Interviewer: The target is growth inhibitor PemK from an Actinomycetes bacterium: MIPRTGEIWWVEYGQPHPQQPALQRPALVISPAEPETWSYENLVTIPFTKRNRNKFSEVQIDPSSDTGLSMTSWAQCELVRSMPSNSFLHRMGYIDSESWHRIRWTVQSFLDFD

The starting antibody Fv, numbered sequentially along each chain, is: VH: QVQLVQSGAEVKKPGSSVKVSCKASGGTFDDLSISWVRQAPGQGLEWMGWINFVVGSANYAQKFQGRVIITADESSNTAYMELNSLKSEDTAVYYCAKIKFIEDYGDDMRLAILFDIWGQGTMVTVSS VL: DIVLTQTPLSLPVSLGDQASISCRSSQSLLFSDGKSFLHWYLQKPGQSPKLLIYKVSDRFSGVPDRFSGSGSGTDFTLKISRVEAEDLGVYFCSQDFSSSSLTFGAGTKLELK

Predicted starting complex, target first:
């Protein structure tokens, strides 16, 4: 089993080191939930921030029982990043359909695939 | 009530391996994480590593990297710790502990990692 | 690794005494939000450890209010206002400043005189 598309996880974004503080945040998994033939050593994520920076590239996600978020967060769609699977600490929940579509449209707008 | 039940005591020879099991029961587990901690007789606690059952790959303490294998079976809610190339110094009680994460939303965000539920311990004795 | 040094290693008390246990970290455990990630566990004789206090001063569920924690950065204290027989055992401080390295102090044994 692996973290799947649409799940929200607490992820360790810093380099693991005994002398350095933990650098963690909620993140959305956007890598595809492909068949068992894929090796998922790394997963593609969009990190969340608690700071409202009023950027078009940041999508507001409200707290809910489905997402597992305890406070309003912003998905930083410009900061799409691949993370190794052992950086995934704790599953929080799942993104709602409306927020997923806003994130999808936002990411598409700066990846220039169409 | 959530409980962790470990496999029974073992007596091993130097150079052999031991595999201790830890079964979680009494709750609904959709994101279970288990840590392994040992305690030599009359000594303190030593963290060995942990695993998230969904992720399925473990994180190891530096000291144990290469000697310990931590695995999980999500279908049975059972974690395993295998310690290889045993020495007399590995004589200890081996505990599994469930991780409780506490969210901290200060200036930056992180989880506090706490051990809220512990197994009963498994005595492993390494002697010739 | 971050070293936690506990003092004293043995603390003889009479029931009803106040007890104070110190934990000192080899480096600051202070996070950017002003909180420190230091925790306390109690291991009663013949039992598994139990979580007592987390993030310096927060009591875990079911822990009596005679237990209190204080400190910041490198120096931390656990206090018991009135020791009861059920409080005897070994107290460990622990830290999770890094998610890749968790360490414990050597323990302080609280025992009757």
């Amino acid at each position: 089993m692996i973290p799947r598309t649409g799940e929200i996880w607490w992820v360790e974004y810093g380099q693991p080191h005994p002398q350095q503080p933990a650098l963690q945040r909620p993140a959305l998994v956007i890598s595809p939930a492909e068949p068992e033939t894929w090796s998922y050593e790394n997963l593609v994520t969009i990190p969340f921030t608690k700071r409202n920076r009023n950027k078009f590239s940041e999508v507001q996600i409200d707290p809910s029982s489905d997402t597992g978020l305890s406070m309003t967060s912003w998905a930083q769609c410009e900061l799409v990043r691949s993370m190794p699977s052992n950086s995934f600490l704790h599953r929080m929940g799942y993104i709602d359909s409306e927020s997923w579509h806003r994130i999808r449209w936002t990411v598409q707008s700066f990846l220039d695939f169409d | 009530q959530v409980q962790l039940v470990q496999s029974g005591a073992e007596v091993k020879k130097p150079g052999s391996s031991v595999k201790v099991s830890c079964k979680a029961s009494g709750g609904t587990f959709d994101d279970l994480s288990i840590s392994w901690v040992r305690q030599a007789p009359g000594q303190g606690l030593e963290w060995m590593g942990w695993i998230n059952f969904v992720v399925g790959s473990a994180n190891y303490a530096q000291k144990f990297q290469g000697r310990v294998i931590i695995t999980a079976d999500e279908s049975s809610n059972t974690a395993y710790m295998e310690l290889n190339s045993l020495k007399s110094e590995d004589t200890a009680v081996y505990y599994c502990a469930k991780i409780k994460f506490i969210e901290d939303y200060g200036d930056d965000m992180r989880l506090a990692i706490l051990f809220d539920i512990w197994g009963q311990g498994t005595m492993v004795t390494v002697s010739s | 690794d971050i070293v936690l040094t506990q003092t004293p290693l043995s603390l003889p008390v009479s029931l009803g005494d106040q007890a104070s246990i110190s934990c000192r970290s080899s480096q600051s455990l202070l996070f950017s939000d002003g909180k420190s990630f230091l925790h306390w566990y109690l291991q009663k004789p013949g039992q598994s450890p139990k979580l007592l206090i987390y993030k310096v001063s927060d009591r875990f569920s079911g822990v009596p209010d005679r237990f209190s924690g204080s400190g910041s950065g490198t120096d931390f204290t656990l206090k018991i206002s009135r020791v009861e027989a059920e409080d005897l055992g070994v107290y460990f401080c622990s830290q999770d400043f890094s998610s890749s390295s968790l360490t414990f102090g050597a323990g302080t044994k609280l025992e009757l005189k």

All structures here are modeled, and all binding outcomes are predicted rather than measured.

What does heavy-chain D31I do?

Designer: Predicted binding is greatly reduced. In CDR-H1, the aspartate lies against target H90 and R91, hydrogen-bonding to H90 and the R91 backbone. With isoleucine, no reliable binding arrangement emerges, which suggests this spot needs a polar side chain. The starting design remains the baseline.

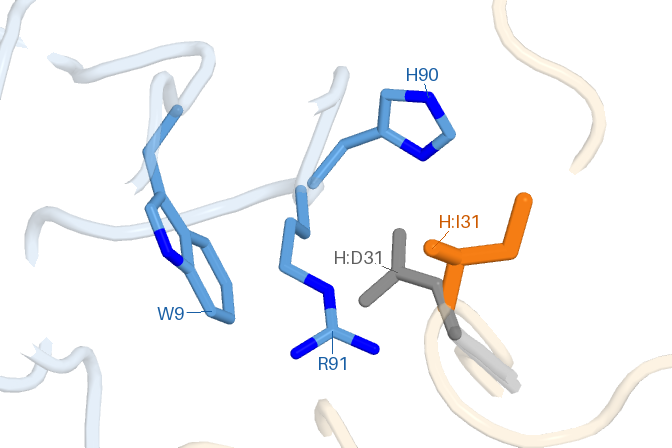
Heavy-chain D31I near target W9, H90 and R91, with the old side chain gray, the new one orange and target residues blue. Here and below, any dashes link polar atoms that lie close in one sampled model; the discussion ignores those that don't recur across predictions.

Interviewer: What about heavy-chain E103P, in CDR-H3?

Designer: It improves predicted binding and joins the baseline. Glutamate hydrogen-bonds to target W10 and S70, while proline gives up those bonds but still rests against W10. Its rigid ring may help shape the loop. Elsewhere, light-chain F97 gains contact with target Q19, and heavy-chain V55 loses target F88.

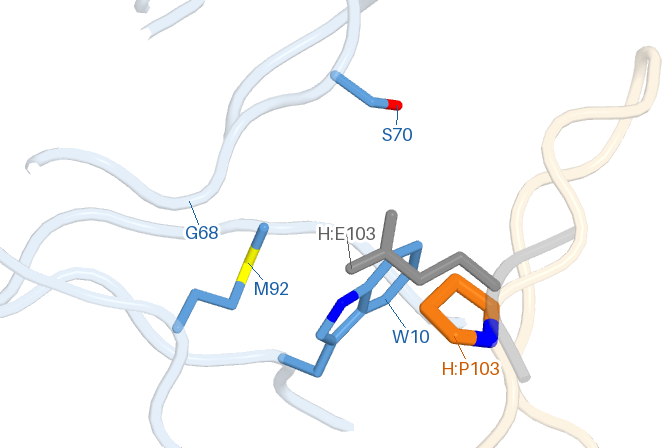
Heavy-chain E103P with target W10, G68, S70 and M92.

Interviewer: And heavy-chain V54T, in CDR-H2?

Designer: Predicted binding is essentially unchanged, so the baseline keeps valine. Threonine, similar in size but more polar, loses contact with target M1 and keeps W9, which may be enough. Light-chain F97 also loses contact with target Q19.

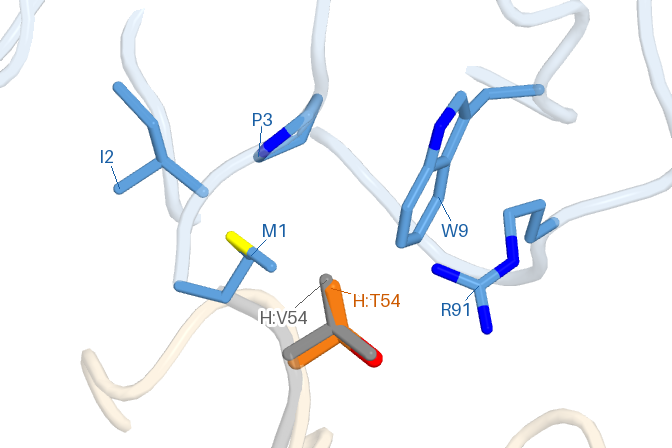
Heavy-chain V54T beside target M1, P3 and W9.

Interviewer: How does heavy-chain A58V fare with light-chain F31W?

Designer: The pair sharply reduces predicted binding and is dropped. In the baseline, heavy-chain A58 only grazes target N86, and light-chain F31 sits against target P21 and A22. The variant has no dependable placement. Either larger side chain might crowd the interface, but their effects cannot be separated.

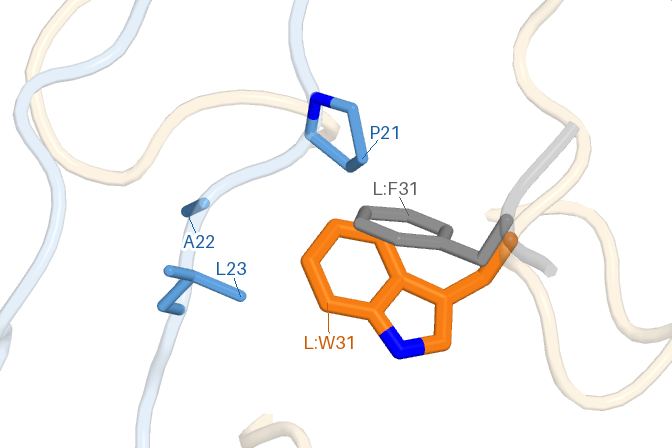
Light-chain F31W with target P21, A22 and L23.

Interviewer: What happens with heavy-chain S57L?

Designer: Predicted binding is about unchanged, and serine stays. This CDR-H2 position trades a hydrogen bond to target S85 for leucine packing against N86, plausibly an even exchange.

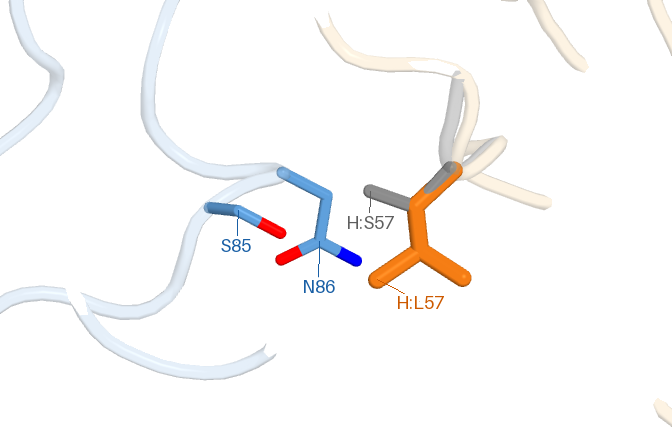
Heavy-chain S57L beside target S85 and N86.

Interviewer: And heavy-chain S33M with N52L?

Designer: Predicted binding is greatly reduced, so neither is kept. Heavy-chain S33 only brushes target L89, while N52 leans on target W9. With both replaced by hydrophobic side chains, the complex is too uncertain to show which causes the loss.

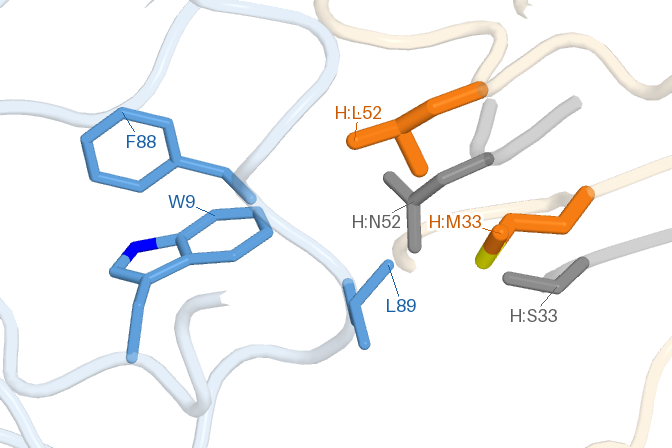
Heavy-chain S33M and N52L near target W9, F88 and L89.

Interviewer: What of heavy-chain N52Q with R110Y?

Designer: This design shows much reduced predicted binding, and the baseline stands. Beforehand, heavy-chain N52 meets target W9, and R110 in CDR-H3 meets target Q24. Afterward, the Fv cannot be placed with confidence. Both designs replacing N52 fare poorly, hinting that its short amide matters, but each carries another substitution.

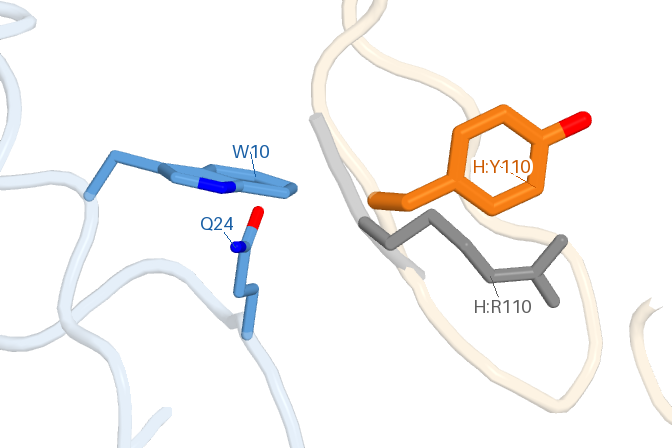
Heavy-chain R110Y with target W10 and Q24.

Interviewer: How about heavy-chain D31N together with V54T?

Designer: Predicted binding is improved, and both enter the baseline. Asparagine preserves aspartate's packing and hydrogen bonds at target H90 and R91. Threonine again keeps target W9 and loses M1, and heavy-chain D30 loses its backbone hydrogen bond to target R91.

Since V54T alone makes little difference, the gain probably comes from D31N or the combination. A neutral amide can hydrogen-bond where isoleucine cannot, though the contacts do not explain its edge over aspartate.

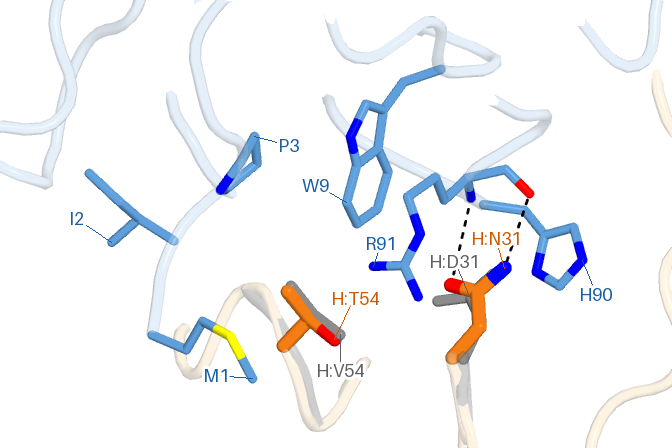
Heavy-chain D31N and V54T with target M1, W9, H90 and R91.

Interviewer: What does heavy-chain N59G do?

Designer: It reduces predicted binding, so asparagine stays. This CDR-H2 residue lies against target N86 and hydrogen-bonds to its backbone. Glycine, lacking a side chain, hardly reaches N86, which likely explains the loss.

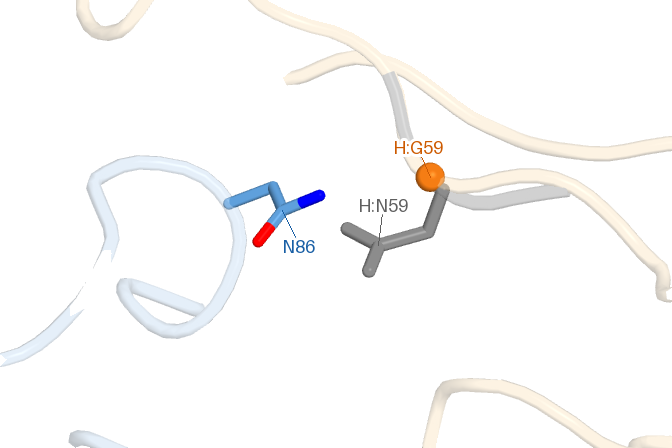
Heavy-chain N59G beside target N86.

Interviewer: And light-chain S99A, in CDR-L3?

Designer: Predicted binding is improved, making this the baseline. Serine hydrogen-bonds to target E12. Alanine bonds to E12 through its backbone instead and adds contact with target L89, while light-chain S98 turns from target H17 and P18 to bond with E12. The gain may come from adding nonpolar packing while keeping E12 paired.

Heavy-chain R110 also gains a hydrogen bond to the target A22 backbone, and light-chain Q27 shifts its bond from the backbone of target Q19 to that of P18.

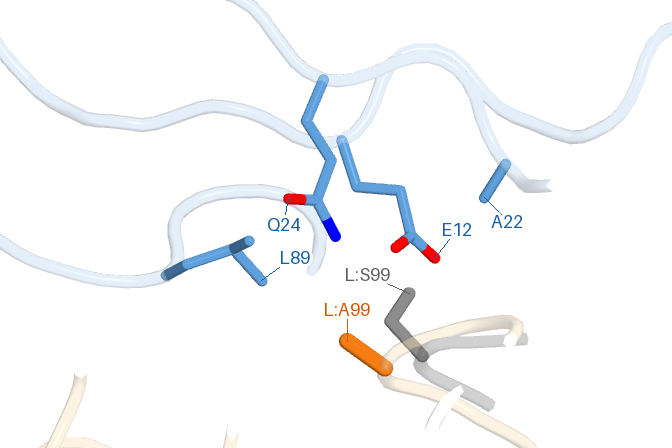
Light-chain S99A with target E12, A22, Q24 and L89.

Interviewer: What comes of heavy-chain T54R with M109L?

Designer: Predicted binding is greatly reduced, and neither carries forward. Heavy-chain T54 touches target W9, and M109 nestles among target W10, P26, T49 and K50. The variant yields no trustworthy complex. A long, charged arginine or a branched leucine in place of flexible methionine could each fit poorly.

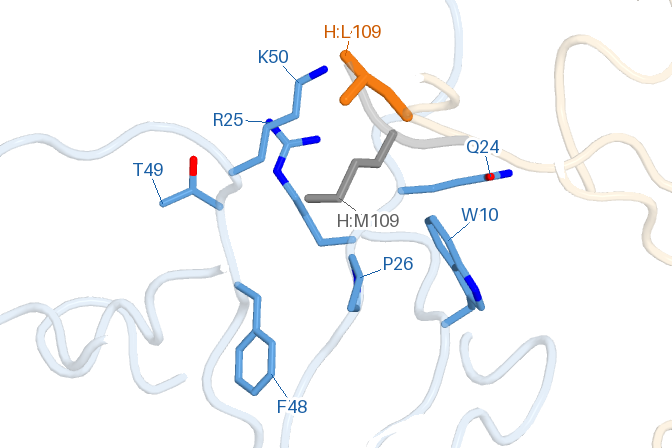
Heavy-chain M109L, laid onto the baseline's pose, near target W10, P26, T49 and K50.

Interviewer: And heavy-chain D30E with Y105K?

Designer: Together they reduce predicted binding, so the baseline holds. Heavy-chain D30 now forms a salt bridge with target R91, which glutamate preserves. Heavy-chain Y105 lies against target W10, S70 and M71 and bonds through its backbone to K50, whereas lysine finds no lasting contact.

Heavy-chain D107 picks up a backbone bond to target K50, and light-chain A99 loses target L89. Losing the aromatic ring seems the likelier cause, although that substitution is not isolated.

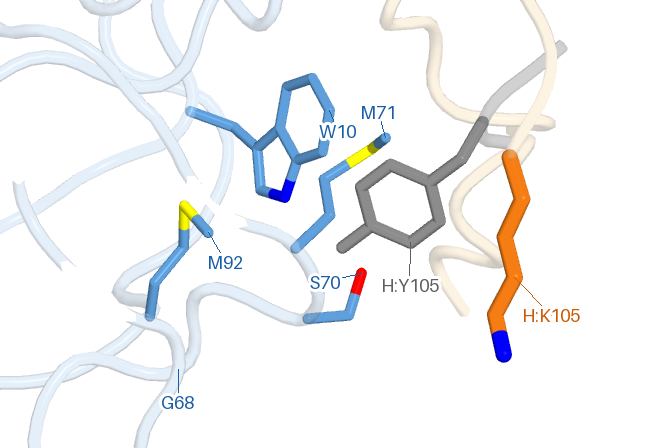
Heavy-chain Y105K with target W10, S70 and M71.

Interviewer: How does heavy-chain D30H do with light-chain F31N?

Designer: Predicted binding is sharply reduced, and both are discarded. Histidine loses the salt bridge to target R91, and asparagine loses phenylalanine's packing against target P21. Neither holds a steady contact, and light-chain A99 again loses target L89. Any of these losses could contribute.

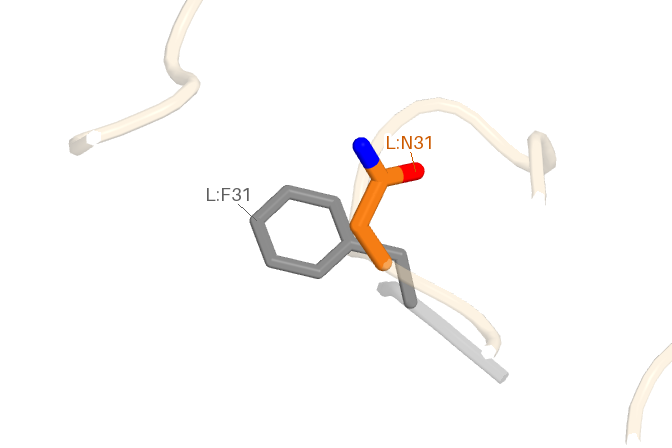
Light-chain F31N, with the old binder laid onto the new pose and no target residue close enough to draw.

Interviewer: What about heavy-chain D107V and D108S?

Designer: They greatly reduce predicted binding, so the aspartates stay. Both CDR-H3 positions only skim target K50 before and after, and light-chain Q27 loses its bond to the target P18 backbone. The contacts do not account for so large a drop. Negative charge near K50, or the loop's shape, may matter.

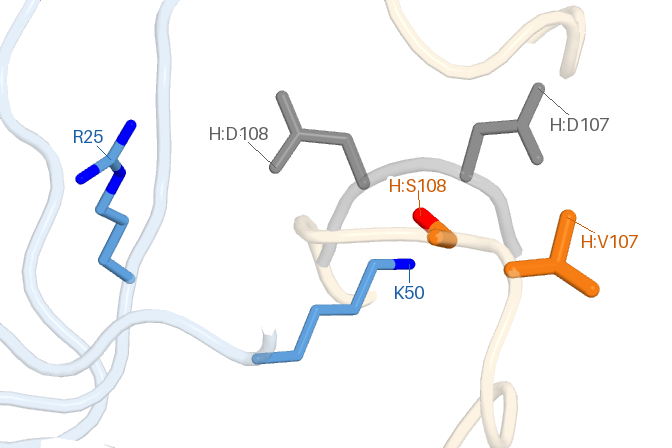
Heavy-chain D107V and D108S near target R25 and K50.

Interviewer: And heavy-chain P103L with light-chain S98A?

Designer: Predicted binding is much reduced, leaving the baseline in place. Leucine still touches target W10, while alanine swaps serine's hydrogen bond to target E12 for contact with P18. Among other shifts, heavy-chain S57 trades its bond to the target N86 backbone for packing, and light-chain F97 loses target Q19. Losing proline's rigidity, serine's hydroxyl or both could be responsible.

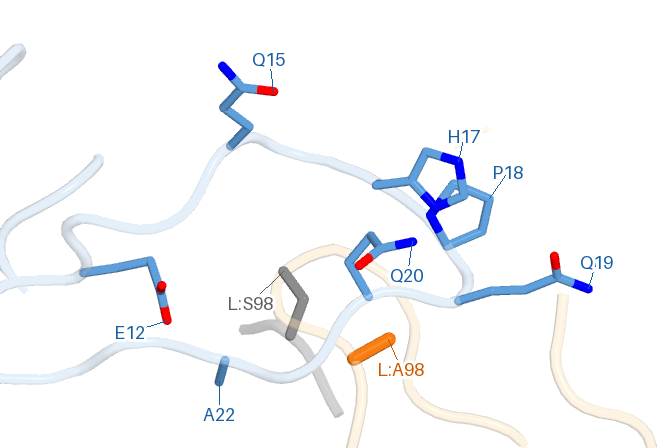
Light-chain S98A with target E12, H17, P18 and Q19.

Interviewer: Which design is best overall?

Designer: The one carrying heavy-chain D31N, V54T and E103P with light-chain S99A. Its predicted binding is greatly improved over the start, and its interface is modeled with confidence: VH: QVQLVQSGAEVKKPGSSVKVSCKASGGTFDNLSISWVRQAPGQGLEWMGWINFTVGSANYAQKFQGRVIITADESSNTAYMELNSLKSEDTAVYYCAKIKFIPDYGDDMRLAILFDIWGQGTMVTVSS VL: DIVLTQTPLSLPVSLGDQASISCRSSQSLLFSDGKSFLHWYLQKPGQSPKLLIYKVSDRFSGVPDRFSGSGSGTDFTLKISRVEAEDLGVYFCSQDFSASSLTFGAGTKLELK

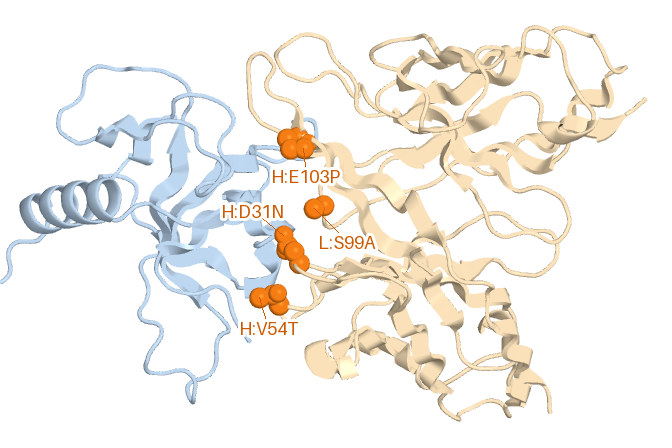
The final complex, with the target pale blue, the binder pale orange and side chains that differ from the start as orange spheres.

Interviewer: What does this target want from a binder?

Designer: The predictions favor aromatic and nonpolar side chains around target W10 and L89, supplied by heavy-chain W50, F101, P103, Y105, M109 and L111 and the small light-chain A99. Light-chain F31 and F97 cover target P21, and compact heavy-chain residues at 52, 54 and 55 meet target W9. Several of these roles rest on modeled contacts alone.

Around that packing, they favor polar partners: heavy-chain N31 for target H90 and R91, an acidic residue at heavy-chain 30 for R91, heavy-chain N59 for target N86, and light-chain S98 for target E12.

They disfavor isoleucine at heavy-chain 31 and glycine at 59. Less certainly, since the evidence comes from paired substitutions, they argue against replacing heavy-chain N52, P103 or M109, removing the rings of heavy-chain Y105 or light-chain F31, or neutralizing heavy-chain D107 and D108 together.